Q: The target is sporulation protein Spo0E from Bacillaceae: METLDRQISFHIEQDKDHLLAEIESSRQKMNLLARNQPLSSSEIVEISTYLDFLLNVYDQCRNKKAAAL

The starting antibody Fv, numbered sequentially along each chain, is: VH: QVQLVQSGAEVKKPGASVKVSCKASGYLFNADLINWVRQAPGQGLEWMGEILIFLNSAYYDEKFQGRVTMTRDTSISTAYMELSRLRSDDTAVYYCARENLASPTPMEYWGQGTTVTVSS VL: DIQMTQSPSFLSASVGDRVTITCRASQSISDYLAWYQQKPEKAPKRLIYKASTLQSGVPSRFSGSGSGTEFTLTISSLQPEDFATYYCQQYYSPTATFGQGTKLEIK

The predicted pose of the binder on its target:
């Protein structure tokens, strides 16, 4: 089962450095929000969901070098 | 609460350019893939291209290469589509439609459309 | 480029009828297919994605099926508000393409 949209993968393979920057930016934003809000707040849930997506994309990009089978 | 609000109707002469805006209301604008789709009067839907917001990475349908530019301004949660060297068969309603990267499914939310009329 | 062909282009039907609209892809798109409904002077509304997953809030009389190259949208009992134009759209390739549309009219 694919967790990453094929159209999105196409764009991200163009610029992995921006992906890493977005991961870091999202992590920092989540940490800032967590200082002032419960971890169950909708803002934190949304940013953590986005961060999980970005990390999954990053893992899939790394795994393309290891063409297993 | 996702809403896409587009700029108002435009009337242009052949050879001019038009820039349509699409303002998103949402916490995660950077998490958007914004599609641009047009529809000529009485015709079907025609995909023009898409932009992945956080990367500023656009991909255009071959038909529009060299005439279309898709951009965004993340500080005001707004995407733009500019079409140059307009001709009469560019008369259409132009839509933006979003896919959220956090829950990726195609074109779940659409703007209201922007009518562009190209006439001499 | 993946071509999407809908049939029929026009369909005339009565309230209560069962309606089927077909979409064929020029190459396999797995199940990366969505269906949209558009009423005059309105933006399209997504009904179905991933060939058969019903969008939240869409009536259960709408259903989708198929995979590979052949797909169908079915309305089990047509209602007055269902008279519209219907589009399929593939999202398997980076270039999203729509079918030419099926206009569903009241008989």
């Amino acid at each position: 089962m694919e967790t990453l949209d094929r159209q999105i993968s196409f764009h991200i393979e163009q610029d992995k450095d921006h992906l890493l920057a977005e991961i870091e930016s999202s992590r920092q934003k989540m940490n800032l929000l967590a200082r002032n809000q419960p971890l169950s707040s909708s803002e934190i849930v949304e940013i953590s969901t986005y961060l999980d997506f970005l990390l999954n994309v990053y893992d899939q990009c790394r795994n393309k070098k290891a063409a297993a089978l | 609460q996702v809403q896409l609000v587009q700029s108002g109707a435009e009337v242009k002469k052949p050879g001019a350019s038009v820039k349509v805006s699409c303002k998103a209301s949402g916490y995660l604008f950077n998490a958007d893939l914004i599609n641009w789709v047009r529809q000529a009067p009485g015709q079907g839907l025609e995909w023009m291209g898409e932009i992945l917001i956080f990367l500023n990475s656009a991909y255009y349908d071959e038909k529009f290469q060299g005439r279309v530019t898709m951009t965004r301004d993340t500080s005001i949660s707004t995407a733009y589509m500019e079409l140059s060297r307009l001709r009469s068969d560019d008369t259409a309603v132009y839509y933006c439609a979003r896919e959220n990267l956090a829950s990726p499914t195609p074109m779940e939310y659409w703007g209201q459309g922007t009518t562009v009329t190209v006439s001499s | 480029d993946i071509q999407m062909t809908q049939s029929p282009s026009f369909l005339s039907a009565s309230v209560g009828d069962r309606v089927t609209i077909t979409c064929r892809a020029s190459q396999s798109i797995s199940d990366y297919l969505a269906w949209y409904q558009q009423k005059p002077e309105k933006a399209p509304k997504r009904l179905i994605y991933k060939a058969s997953t019903l969008q939240s809030g869409v009536p259960s009389r709408f259903s989708g099926s198929g995979s590979g190259t052949e797909f169908t949208l079915t309305i089990s009992s047509l209602q007055p508000e269902d008279f519209a134009t219907y589009y399929c759209q593939q999202y398997y390739s980076p270039t999203a393409t729509f079918g030419q549309g099926t206009k569903l009219e009241i008989k």

Nothing here is measured; all structures and effects on binding come from a structure prediction model.

Is the first step, VH L55Q/L101Y, a gain or a loss for binding?

A: A predicted loss. Leucines in CDR-H2 and CDR-H3 give way to a polar amide and a larger aromatic ring. Neither version has a reliable placement on the target, so contacts cannot explain the difference. The start remains the parent sequence.

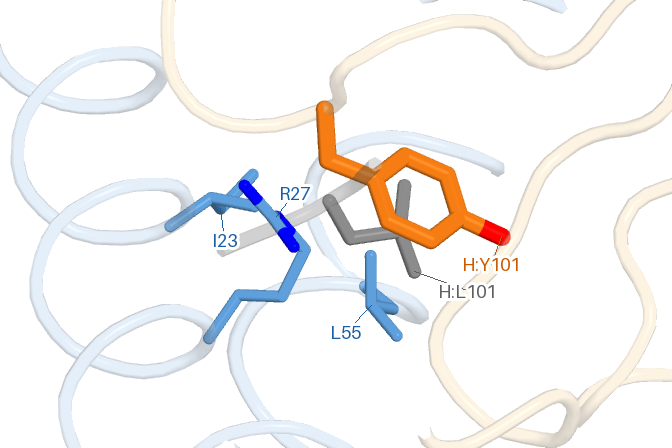
VH L101Y near target I23, R27 and L55, with the old binder laid onto the new pose, the old side chain gray, the new one orange and target residues blue. The close-ups each come from a single predicted structure, whose polar contacts are dashed; only those that persist from model to model count as bonds in the text.

Q: Does VH A31D/E99I make a better binder than the parent sequence?

A: No, it is predicted to be a poorer one. CDR-H1 gains a negative charge and CDR-H3 loses one, but the docking is too uncertain to say what either position touches.

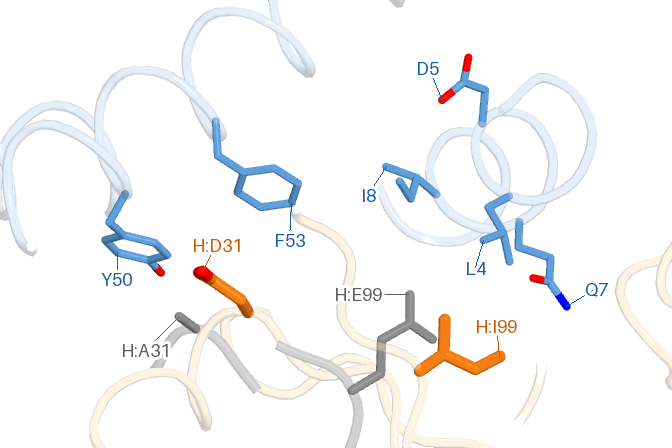
VH A31D/E99I with target L4, D5, Q7, I8, Y50 and F53.

Q: What consequence does VH L52Y/S57I have?

A: Modelled binding becomes weaker. Both mutations add bulk to CDR-H2, and the binder still has no dependable orientation.

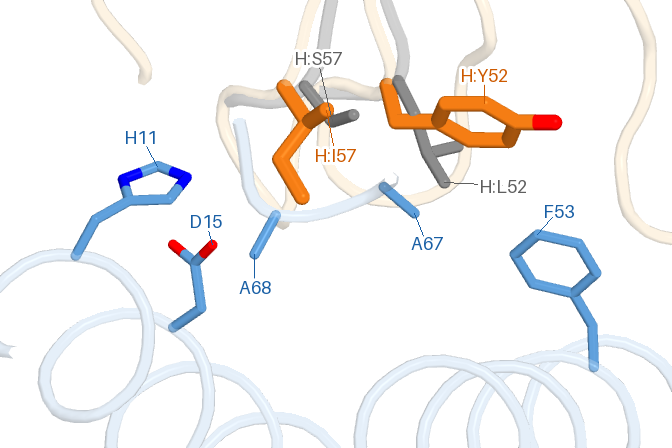
VH L52Y/S57I near target H11, D15 and F53, with the old binder laid onto the new pose.

Q: Might VH S57Q/L101F be expected to bind more poorly?

A: Yes, poorer binding is expected. A longer polar side chain in CDR-H2 and an aromatic ring in CDR-H3 leave the interface unresolved, so the cause is unclear.

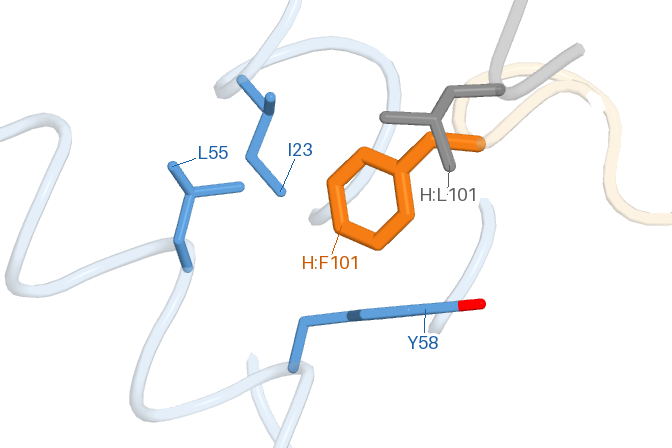
VH L101F near target I23, L55 and Y58, with the old binder laid onto the new pose.

Q: Is VH N30S/P104E a gain or a loss?

A: Seemingly a loss, as modelled. It shortens a polar side chain in CDR-H1 and swaps a rigid CDR-H3 proline for an acid. That could loosen the loop, but there is no trustworthy complex to check the idea against.

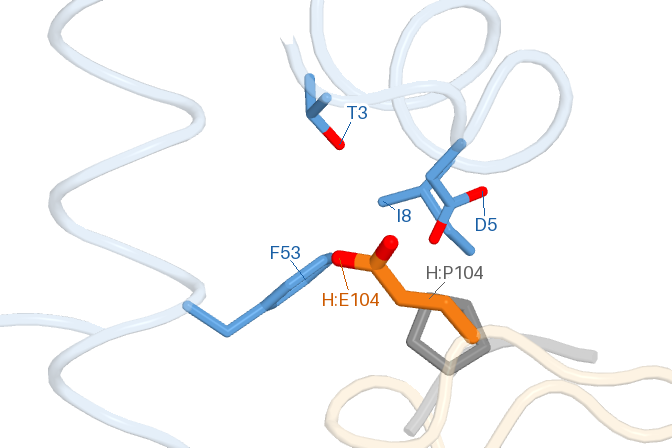
VH P104E with target T3, D5, I8 and F53.

Q: Is VH S57R with VL Y32N a better binder than the parent sequence?

A: No, the prediction is a poorer binder. CDR-H2 gains a positive charge and CDR-L1 loses a ring, again without a settled placement. The parent sequence is still the start.

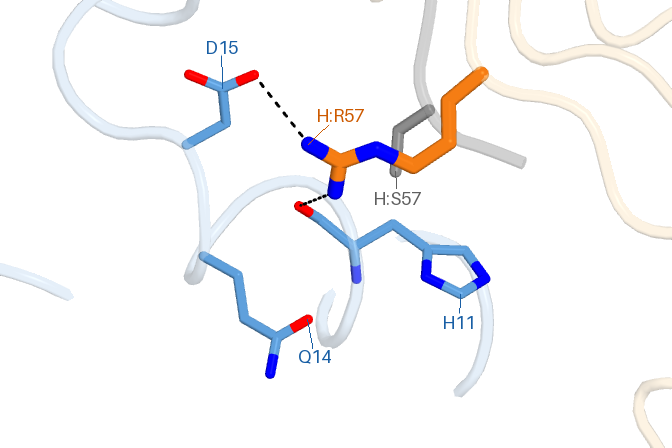
VH S57R with target H11, Q14 and D15.

Q: What does VH G26R/A58T do to binding?

A: Predicted binding becomes stronger, and both mutations enter the parent sequence. The binder now takes a defined position. In CDR-H1, where glycine offered no side chain, VH R26 forms a salt bridge with E46 on a target helix. VH T58 in CDR-H2 only grazes target H11. The charge pair is a plausible anchor, though the two mutations arrive together and neither can take the credit alone.

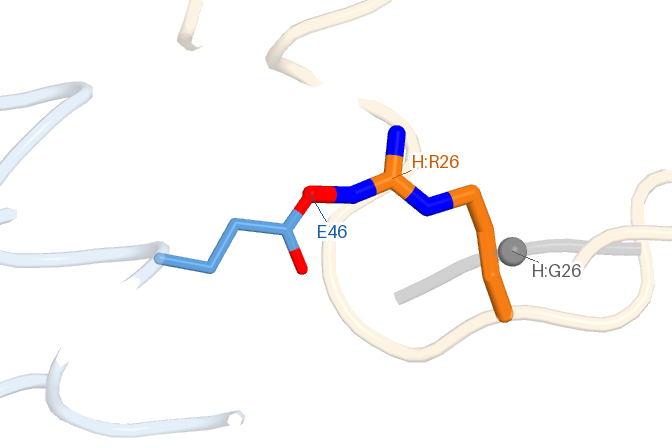
VH G26R with target E46.

Q: Might VL Y91K/Y92D be expected to bind more poorly?

A: No, it is expected to bind better, and it becomes the parent sequence. Both positions lie in CDR-L3. VL Y92 lay against target R6 and hydrogen-bonded to it; the aspartate stays against R6 and forms a salt bridge. VL Y91 brushed target D5, and the lysine lightly touches D5, R6 and Q7. The new charges seem to complement this acidic and basic pair on the target.

The benefit may also come from elsewhere. VH L33 now meets target I8, VH Y59 rests on target H11, and VH S57 gains a backbone hydrogen bond to that histidine, although VH A102 leaves target T49.

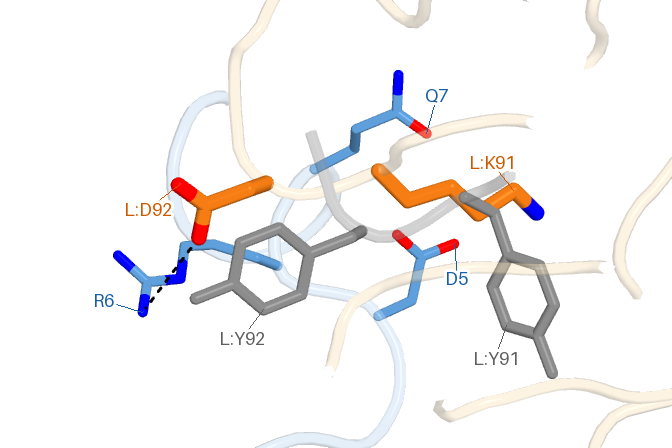
VL Y91K/Y92D with target D5, R6 and Q7.

Q: Is VH F54T with VL D92W a gain or a loss?

A: A large predicted loss. VH F54 in CDR-H2 nestles among target I12, L19, E22 and L54. Threonine hydrogen-bonds to target E22 and Y50 but gives up the three hydrophobic partners. VL W92 still lies against target R6, with a backbone hydrogen bond in place of the salt bridge. VH Y59 picks up target Q14, while VH Y27 loses target L33 and VH N30 loses its hydrogen bonds to target E22 and Y50. A small polar group is probably a poor substitute for a ring on that greasy patch, though this step does not separate the mutations.

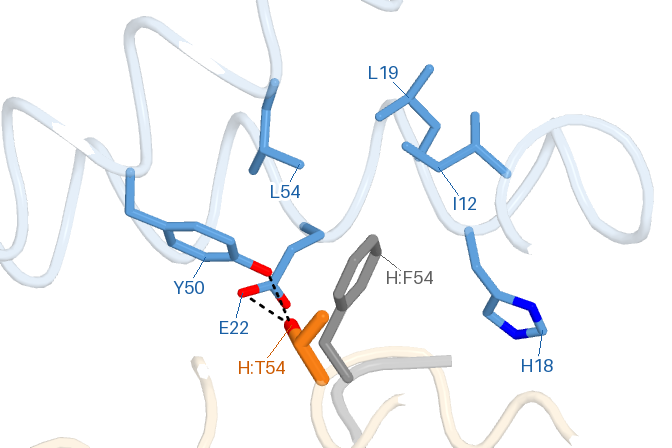
VH F54T with target I12, H18, L19, E22, Y50 and L54.

Q: Does VH A31F with VL K91F make a better binder?

A: No, a far poorer one is predicted. VH A31 in CDR-H1 touches target Y50, and phenylalanine extends that to T49 and F53. VL F91 presses on target D5 and Q7, which the lysine only skimmed. Yet VH Y27 loses target L33, and VH L28 loses target I47 and Y50. The added bulk may win local contact at the price of displacing the rest of CDR-H1.

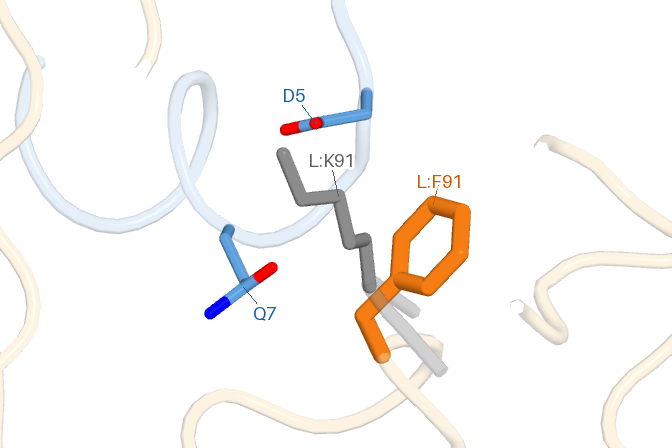
VL K91F with target D5 and Q7.

Q: What is the consequence of VH F54R/S57G?

A: Computed binding becomes much weaker, and the binder no longer docks reliably. In the parent sequence, VH F54 covers the hydrophobic patch, while VH S57 sits against target H11 and hydrogen-bonds to it. Putting a charge at the first position and removing the side chain at the second plausibly undermines both CDR-H2 footholds.

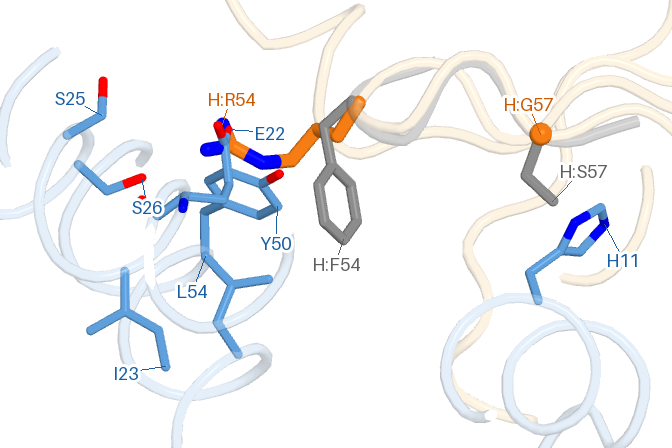
VH F54R/S57G laid onto the earlier design's pose, with target residues including H11, E22, Y50 and L54.

Q: Might VH L52I/S103G bind more poorly?

A: Yes, weaker binding is expected. VH L52 in CDR-H2 contacts target H11, and isoleucine adds I8. In CDR-H3, glycine gives up the serine's faint touch on target T49. VH F54 gains a backbone hydrogen bond to target H18, and VL S93 meets target R6 and Q7. Against that, VH Y27 loses target L33, VH L55 loses target D15, and VH N30 loses its backbone hydrogen bond to target Y50. This mixed exchange does not clearly explain the result.

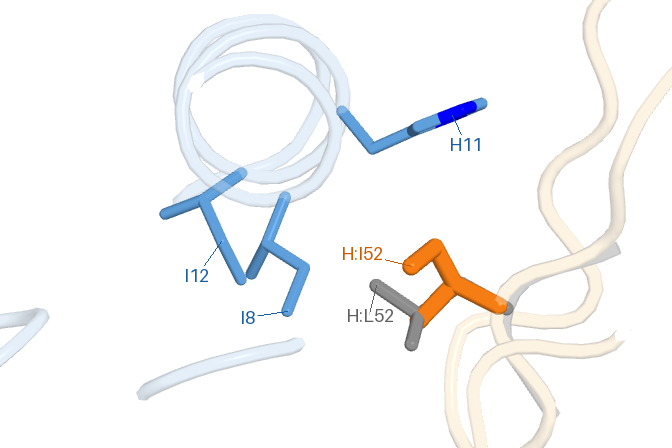
VH L52I with target I8, H11 and I12.

Q: Is VH L55W with VL D92W a gain or a loss?

A: A large loss, by prediction. VH L55 in CDR-H2 fits against target H11, I12, D15 and H18. Tryptophan keeps only I12 and reaches to target F53 and L54. Its neighbor VH F54 loses target I12 and L19, and VH E50 loses target Q7, although VH L52 gains target I8. VL W92 again trades the salt bridge with target R6 for a backbone hydrogen bond. One reading is that VH W55 crowds VH F54 out of its site.

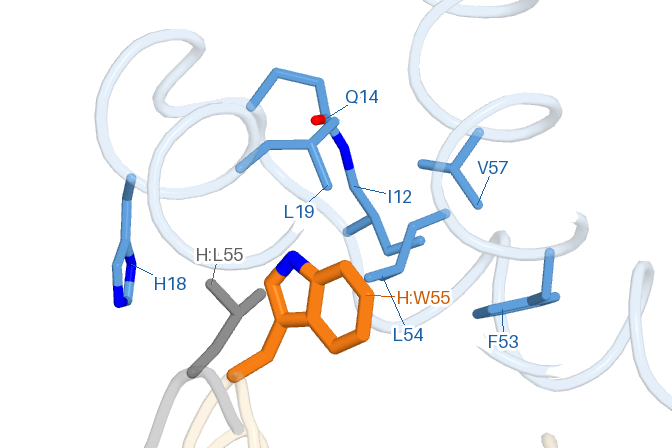
VH L55W with target I12, H18, L19, F53 and L54 among the residues drawn.

Q: Is VH L52I/S103Y a better binder than the parent sequence?

A: No, it is modelled as poorer. VH I52 again adds target I8 to its contact with H11, and VH Y103, despite its size, only brushes target T49 as serine did. VH L33 loses target I8, VH F54 loses target I12, and VH S57 loses its backbone hydrogen bond to target H11. Both steps containing VH L52I fall behind, so branching close to the backbone may fit badly there, but both also change VH S103.

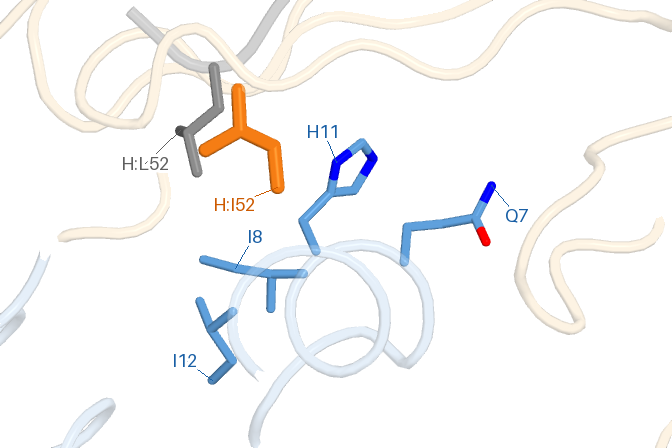
VH L52I with target Q7, I8, H11 and I12.

Q: What consequence does VH P106R with VL D92W have?

A: Predicted binding becomes stronger, and both mutations are kept. VH P106 in CDR-H3 rested on target L4; arginine instead lies along target E2 and forms a salt bridge with D5, a sensible match for this acidic loop. VL W92 stays against target R6, exchanging the salt bridge for a backbone hydrogen bond.

CDR-H1 also rearranges. VH Y27 moves from target L33 to E46, VH L28 leaves target I47 and gains a backbone hydrogen bond to E46, and VH N30 trades its hydrogen bond to target E22 for packing against Y50. Since VL D92W is tolerated here, its earlier partners, VH F54T and VH L55W, are the likelier causes of those losses. Whether it helps by itself is unknown.

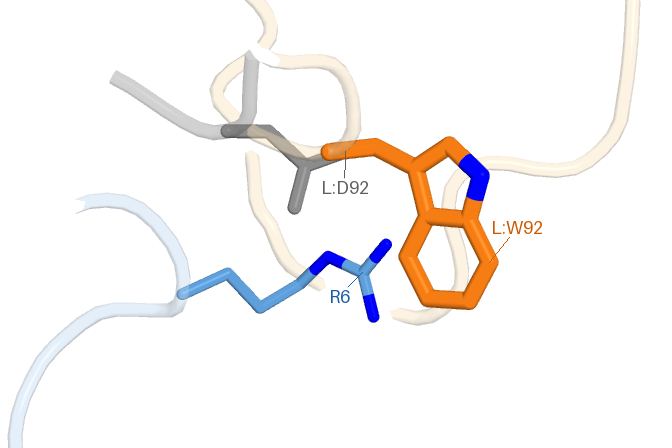
VL D92W with target R6.

Q: Which design ranks best overall?

A: The one carrying VH G26R/A58T/P106R and VL Y91K/Y92W relative to the start. It is predicted to bind far better than the starting Fv, with moderate confidence in its interface.

Its sequence is: VH: QVQLVQSGAEVKKPGASVKVSCKASRYLFNADLINWVRQAPGQGLEWMGEILIFLNSTYYDEKFQGRVTMTRDTSISTAYMELSRLRSDDTAVYYCARENLASPTRMEYWGQGTTVTVSS VL: DIQMTQSPSFLSASVGDRVTITCRASQSISDYLAWYQQKPEKAPKRLIYKASTLQSGVPSRFSGSGSGTEFTLTISSLQPEDFATYYCQQKWSPTATFGQGTKLEIK

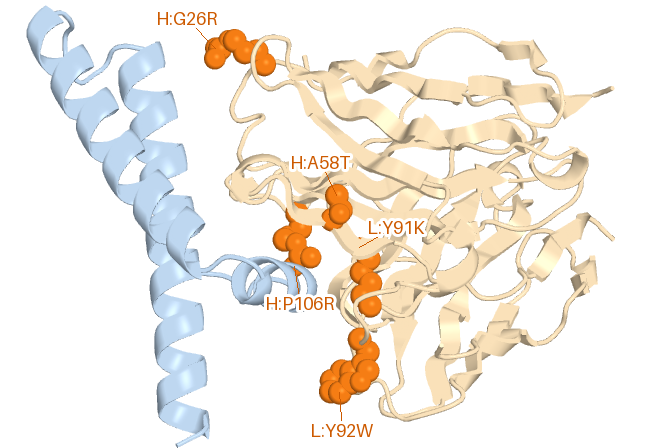
The whole final complex, with the target pale blue, the binder pale orange and side chains that differ from the start as orange spheres.

Q: What does this target want from a binder?

A: The predictions favor a closely fitted hydrophobic center with complementary charges around it. In CDR-H2, that means an aromatic VH F54 against target L19, F53 and L54, leucines at VH 52 and 55 beside target H11, and a small polar VH S57 hydrogen-bonding to target H11 and Q14. A small VH A31 and an aliphatic VH L101 both meet target F53.

Around that center, they favor arginines at VH 26 and 106, paired with target E46 and D5. Target R6 is met by VL Y32 and by either aspartate or tryptophan at VL 92, with lysine alongside at VL 91.

Because the mutations come in pairs, preferences at single positions remain inferences. With that limit, the predictions argue against polar or charged replacements for VH F54, large rings at VH 31, 55 or 101, and extra local contact that costs neighboring residues their hold on the target.